# Fitting a nanobody to CutA from Granulibacter bethesdensis

A glutamine on a helix of the target, ringed by hydrogen-bonding groups from the starting nanobody, was the most distinctive residue of this site. The target was the periplasmic divalent cation tolerance protein CutA from Granulibacter bethesdensis. Every structure here was predicted, and every binding outcome was computed from those models rather than measured.

Target sequence: MTEEKPVVVYATCADEEEARRIGRALIEACLAACVNMRPHTAIYRWNGQIEEGAEFGLLIKTTASQQEAAMALIRQMHSYELPGILCLHVAGGDPAYLQWICDNAGGQR

Starting nanobody: QVQLQESGGGLVQAGGSLRLSCAASGSTIKDLSPGWYRQAPGKQREFVAISLGTLEIYAGSVKGRFTISRDNAKNTVYLQMNSLEPEDTAVYYCNVNKNGKFYWGQGTQVTVSA

Numbering runs sequentially along each chain, not by an antibody scheme. The glutamine, target Gln76, formed hydrogen bonds with binder Ser33, Tyr37, Asn95 and Asn97. Nearby, binder Phe47, Ile50 and Ile57 covered a hydrophobic patch around target Leu73, while CDR3 lay along the loop from target His78 to Glu81. Each candidate was built on and compared with the parent sequence, the best design up to that point.

## p.Ser33Arg + p.Ile50Ala

Binder Ser33 in CDR1 made a backbone hydrogen bond to target Gln76, and Ile50 in CDR2 rested against target Leu73 and Gln76. Mutating both was expected to hurt, and the pair was dropped. No reliable binding pose emerged. Alanine may have left a hollow over Leu73, although the two effects could not be separated.

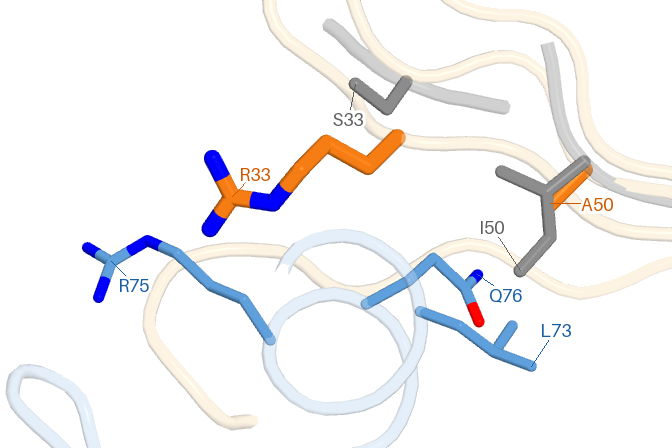
Close-up of p.Ser33Arg + p.Ile50Ala, with old side chains in gray, new ones in orange, and target Leu73, Arg75 and Gln76 in blue. Here and below, any dashes link polar atoms that lie close in one sampled model; some don't hold up in repeat predictions, and the text doesn't count them.

## p.Gly35Thr + p.Asn97Ser

In the binder, CDR1 Gly35 only grazed target Gln76, whereas CDR3 Asn97 hydrogen-bonded to the target backbone at Gln76 and His78. The modelled interaction got weaker, and the nanobody could not be placed with confidence. Serine may have been too short to reach that backbone, or threonine may have crowded Gln76.

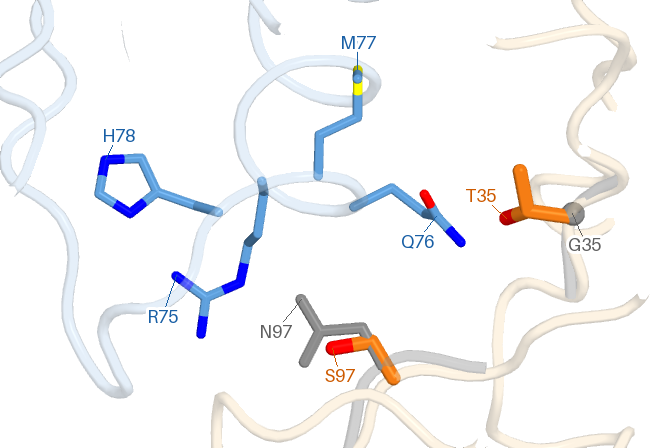
The p.Gly35Thr + p.Asn97Ser candidate laid onto the parent pose, beside target Arg75, Gln76, Met77 and His78.

## p.Ser33Phe + p.Asn97Ile

Hydrophobic side chains replaced binder Ser33 and Asn97, both hydrogen-bond partners of target Gln76. This was expected to hurt, and the pose was uncertain. Isoleucine has no side-chain donor, so it plausibly left target backbone carbonyls unsatisfied, though the bulky phenylalanine could also have contributed.

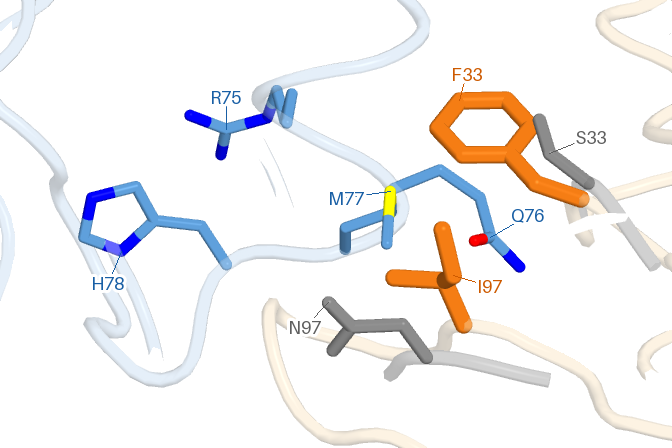
Target Arg75 through His78 with p.Ser33Phe + p.Asn97Ile, superimposed on the parent pose.

## p.Ile50Asp + p.Ala59Tyr

Within the binder's CDR2, Ile50 covered target Leu73 and Gln76, and Ala59 lightly brushed target Glu28 and Ala29. The result was a weaker modelled interaction, with no dependable pose. Burying a carboxylate against leucine is costly, which made aspartate the likelier culprit without clearing the tyrosine.

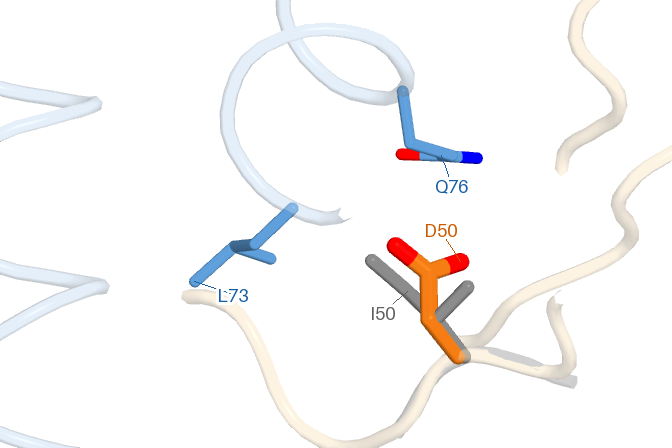
The p.Ile50Asp mutation overlaid on the parent pose, near target Leu73 and Gln76.

## p.Ile50Gln + p.Ile57Phe

These binder CDR2 isoleucines shared target Leu73, with Ile50 also meeting Gln76 and Ile57 reaching Leu31 and Ala69. Replacing them weakened the modelled interaction, so the starting design remained the parent sequence. No trustworthy complex was available to inspect, but a polar amide and a rigid ring may have fitted this aliphatic patch poorly.

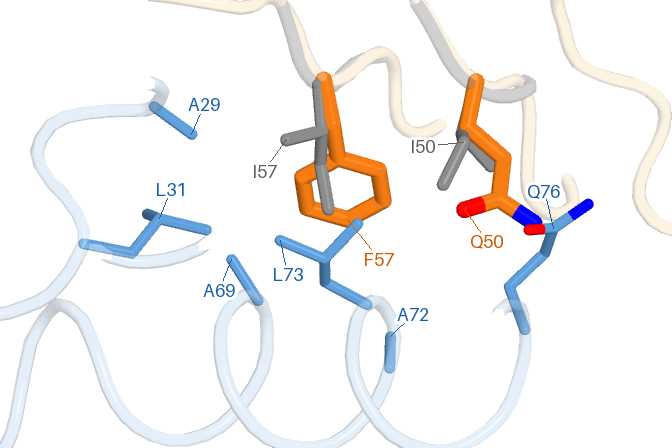
Overlay of p.Ile50Gln + p.Ile57Phe on the parent pose, among target residues including Leu31, Ala69, Leu73 and Gln76.

## p.Ile57Val + p.Ala59Ile

Binder Ile57, lying on target Leu31, Ala69 and Leu73, was shortened, while Ala59, scarcely reaching target Glu28 and Ala29, was enlarged. The modelled interaction got stronger, and both mutations entered the parent sequence.

Val57 kept only Ala69, but Ile59 now leaned on Glu28, and binder Leu55 picked up target Glu68. A glutamate offers nonpolar methylenes beneath its charge, and the added packing probably outweighed what valine gave up.

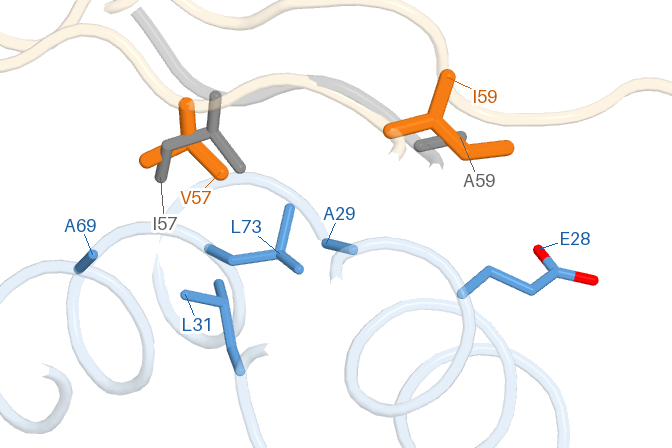
The p.Ile57Val + p.Ala59Ile pair with target Glu28, Ala29, Leu31, Ala69 and Leu73.

## p.Leu52Val + p.Ile59Ala

In the new parent sequence, CDR2 Leu52 touched target Ala72 and Gln76, and Ile59 touched target Glu28. Trimming both was expected to hurt, and neither change was kept. The pose was unresolved. Giving back the Glu28 contact was a reasonable explanation, though a beta-branched valine might also have sat awkwardly.

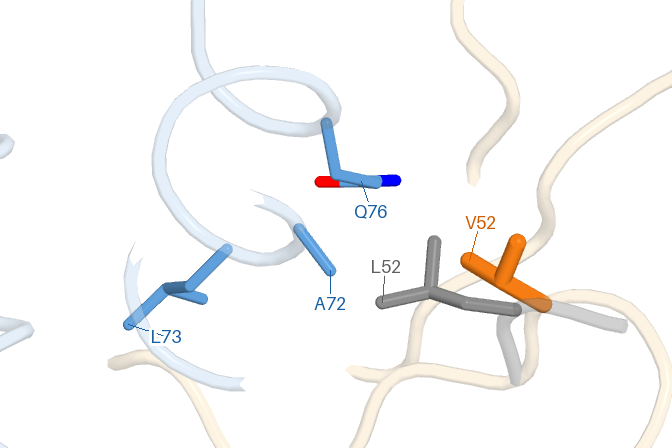
The p.Leu52Val mutation placed on the parent pose, facing target Ala72, Leu73 and Gln76.

## p.Val57Ile + p.Phe102His

Binder Val57 contacted target Ala69, and Phe102 in CDR3 lay against target Met77, His78 and Ser79. Together these mutations were expected to help, and both were carried forward.

The restored Ile57 regained target Leu31 and Leu73. His102 stayed against Met77 and added hydrogen bonds to the backbone of Met77 and His78. An imidazole seemed well suited to the exposed backbone where a helix ends, but the recovered packing could equally have supplied the gain.

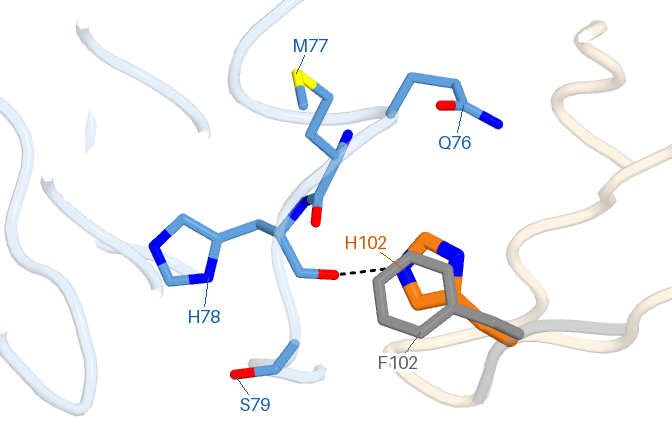
Close-up of p.Phe102His with target Gln76, Met77, His78 and Ser79.

## p.Leu52Asp

Binder Leu52 sat against target Ala72 at this stage. With aspartate there, the modelled interaction grew stronger, and this candidate became the parent sequence. Asp52 hardly reached Ala72, so the contacts did not explain the gain. Longer-range attraction to nearby target Arg75 was one possibility.

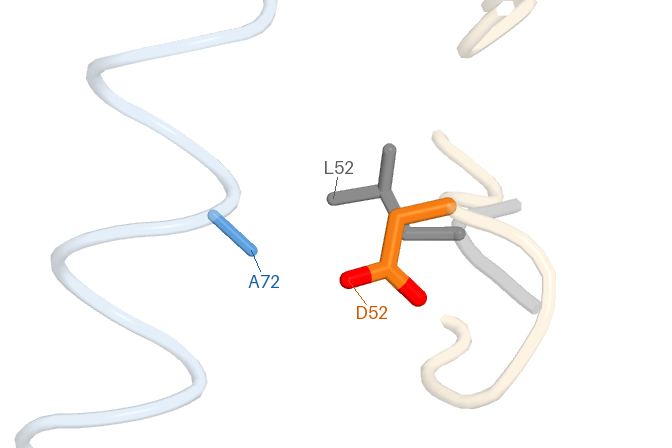
The p.Leu52Asp mutation beside target Ala72.

## p.Asn99Tyr + p.Gly100Val

In the binder's CDR3, Asn99 met target Glu81, and Gly100 skimmed the target loop from His78 to Glu81. The modelled interaction became far weaker, and no convincing pose was found. Glycine permits tight turns and close approaches that valine resists, so the loop may have been distorted, perhaps with further crowding from tyrosine.

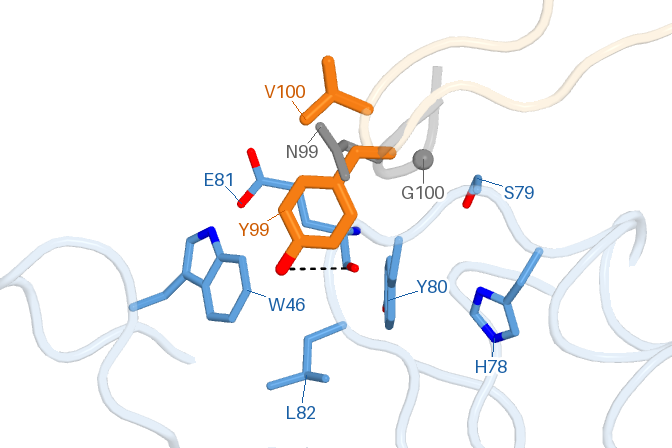
The p.Asn99Tyr + p.Gly100Val pair with target Trp46 and His78 through Leu82.

## p.Leu55Thr + p.Tyr58Gly

Binder Leu55 in CDR2 covered target Glu68 and Ala69, while Tyr58 made only glancing contact with target Ala29. This pair was expected to hurt badly.

Thr55 held no consistent contact, Gly58 remained marginal, and binder Ile57 lost target Leu73. New packing of binder Phe47 on target Met77 and binder Asp52 on target Ala72 did not compensate. Lost hydrophobic cover and a looser CDR2 backbone were both plausible causes.

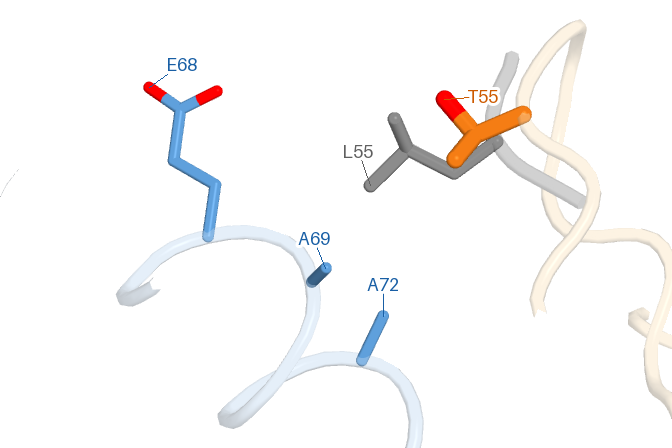
Target Glu68, Ala69 and Ala72 around p.Leu55Thr.

## p.Leu55Phe + p.Gly100Lys

Larger residues replaced binder Leu55, on target Glu68 and Ala69, and Gly100, at the fringe of the target's His78 to Glu81 loop. A much weaker modelled interaction followed, without a credible pose. As with valine earlier, position 100 may have lacked room for a side chain, though the phenylalanine could have been responsible too.

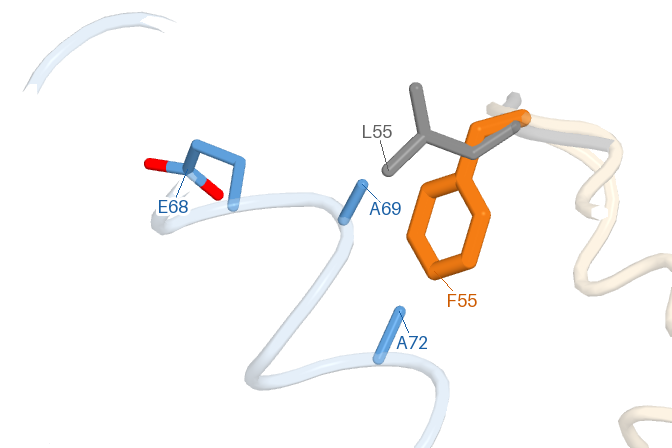
The p.Leu55Phe mutation superimposed on the parent pose, next to target Glu68, Ala69 and Ala72.

## p.Ser33Gly + p.Tyr58Asn

Binder Ser33 supplied its backbone hydrogen bond to target Gln76, and Tyr58 just reached target Ala29. Changing them was expected to hurt. Both contacts nevertheless survived, and binder Asp52 settled onto target Ala72, so the contacts offered no explanation. The original residues may have helped the binder's loops hold their shape.

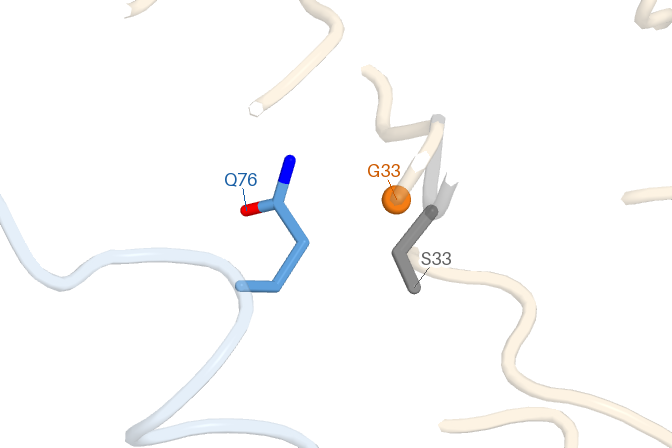
Close-up of p.Ser33Gly with target Gln76.

## p.Thr28Ser

Binder Thr28 in CDR1 had no persistent contact with the target. Serine left the modelled interaction essentially unchanged and was not adopted. It made no lasting contact either, so the missing methyl group probably mattered little.

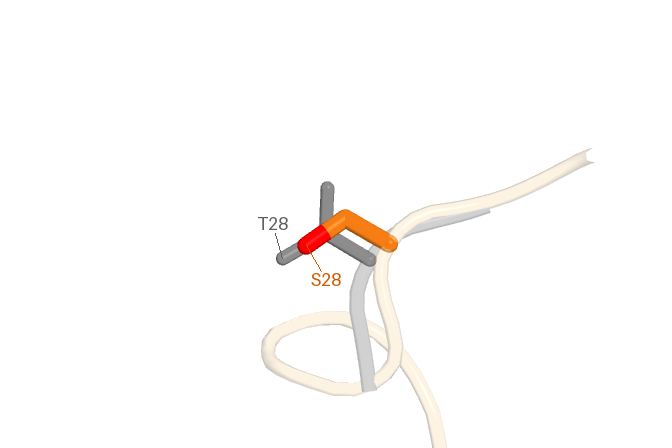
The p.Thr28Ser mutation, with no target residue near enough to draw.

## p.Asn97Thr + p.Asn99Arg

Binder Asn97 by now hydrogen-bonded to the backbone of target Arg75, Gln76 and His78, while Asn99 rested on target Glu81. The modelled interaction weakened sharply, and the nanobody's placement became uncertain. Any attraction between arginine and Glu81 was evidently insufficient. Like serine and isoleucine, threonine probably could not reproduce the bonds of the Asn97 amide, although that position was never mutated alone.

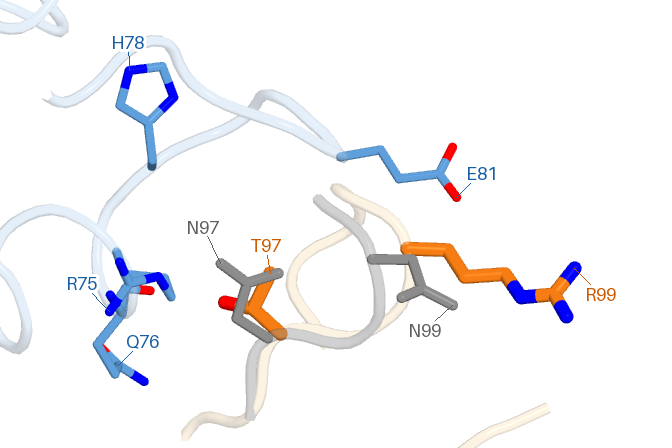
Overlay of p.Asn97Thr + p.Asn99Arg on the parent pose, with target Arg75, Gln76, His78 and Glu81.

## p.Ser33Arg + p.Thr54Gly

Binder Ser33 still had its backbone bond to target Gln76, whereas Thr54 in CDR2 had no regular target partner. The combination was expected to help and joined the parent sequence.

Arg33 kept the bond and lay along target Arg75 and Gln76, while Gly54 stayed off the target. Binder Asp52 gained packing against target Ala72 and a salt bridge to Arg75, which may have offset the repulsion between the arginines. Arg33 had fared worse alongside p.Ile50Ala, when Asp52 was absent, suggesting that context mattered. A contribution from the more flexible Gly54 could not be excluded.

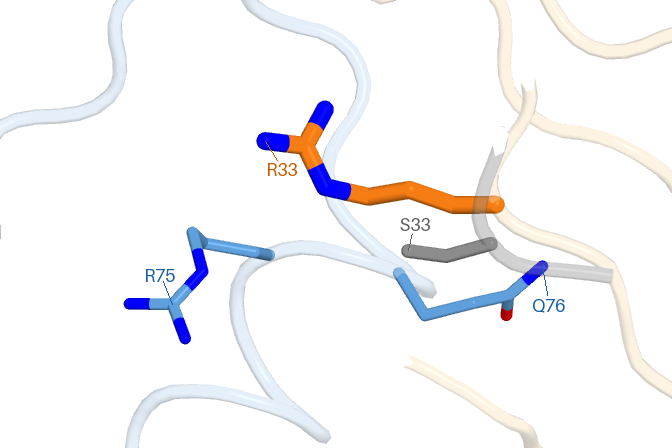
The p.Ser33Arg mutation alongside target Arg75 and Gln76.

## p.Ile50Met + p.Tyr58Trp

Binder Ile50 was seated on target Leu73 and Gln76, with Tyr58 at the edge of target Ala29. These replacements made the modelled interaction weaker and were discarded.

Met50 additionally reached target Ala72, and Trp58 only brushed target Glu28 and Ala29. Elsewhere, binder Phe47 traded target Ala29 for Met77, binder Ile57 lost Leu73, and the Asp52 salt bridge disappeared. The longer or bulkier side chains seemed to displace well-seated neighbours.

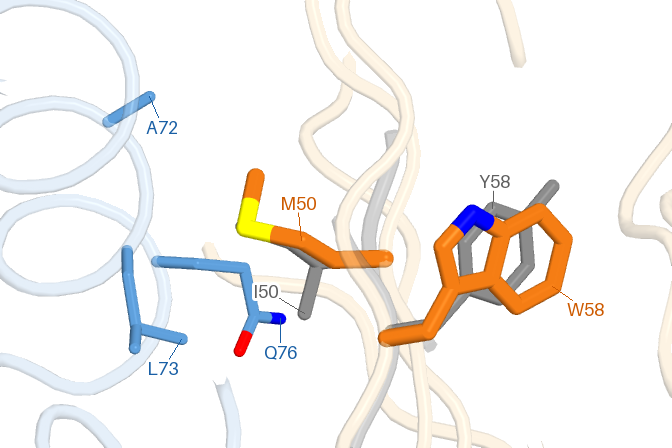
The p.Ile50Met + p.Tyr58Trp pair with target Ala72, Leu73 and Gln76.

## p.Val96Asn

Binder Val96 in CDR3 made only faint contact with target Gln76. Asparagine was expected neither to help nor to hurt, so the parent sequence stood. Asn96 had no stable target contact, probably because it pointed away from the surface engaged by binder Asn95 and Asn97.

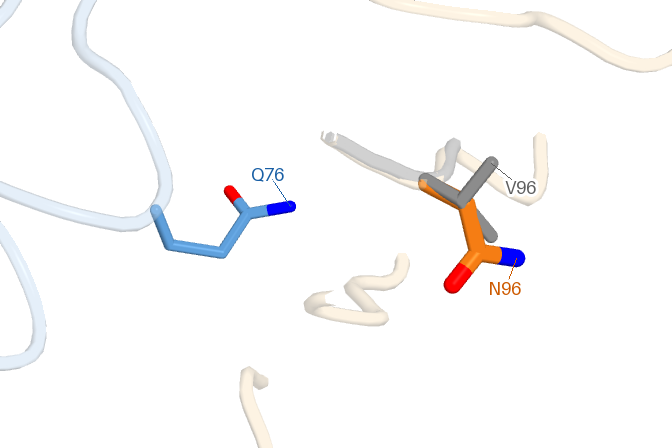
Close-up of p.Val96Asn with target Gln76.

## The resulting nanobody and the preferences of CutA

The best design overall came from the p.Ser33Arg + p.Thr54Gly candidate and differed from the start by p.Ser33Arg + p.Leu52Asp + p.Thr54Gly + p.Ala59Ile + p.Phe102His. Its interface was predicted with confidence, and its modelled interaction was far stronger than the starting one.

Final nanobody: QVQLQESGGGLVQAGGSLRLSCAASGSTIKDLRPGWYRQAPGKQREFVAISDGGLEIYIGSVKGRFTISRDNAKNTVYLQMNSLEPEDTAVYYCNVNKNGKHYWGQGTQVTVSA

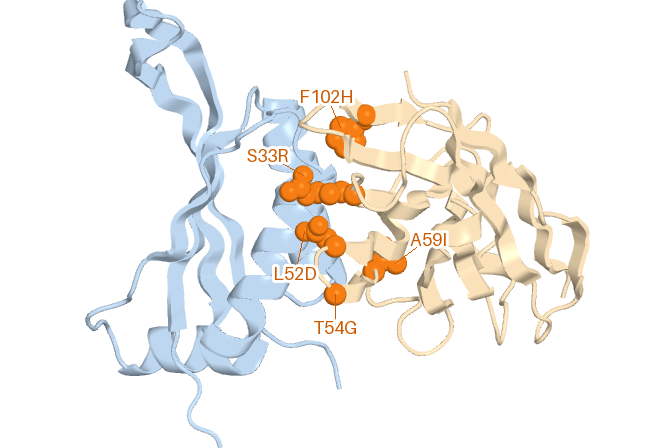
The whole final complex, with the target in pale blue, the binder in pale orange and side chains that differ from the start as orange spheres.

The predictions favored polar partners for target Gln76 and the backbone around it: binder Tyr37, Asn95, Asn97 and His102. Next to these they favored hydrophobic cover of moderate size, with binder Phe47, Ile50 and Ile57 around target Leu73, Leu55 on target Glu68, and Ile59 on target Glu28 beside the backbone bond from binder Gly60. Near target Arg75 they preferred binder Asp52, the only improvement isolated by a single mutation, and accommodated Arg33 in its company.

They disfavored candidates that made binder position 50 smaller, polar or longer, or that replaced Leu55, Tyr58, Asn97, Asn99 or Gly100. Those warnings all came from paired mutations, so individual blame remained uncertain. Even so, the models favored preserving Tyr58 and Gly100, which hardly met the target but may have held the contacting loops in shape.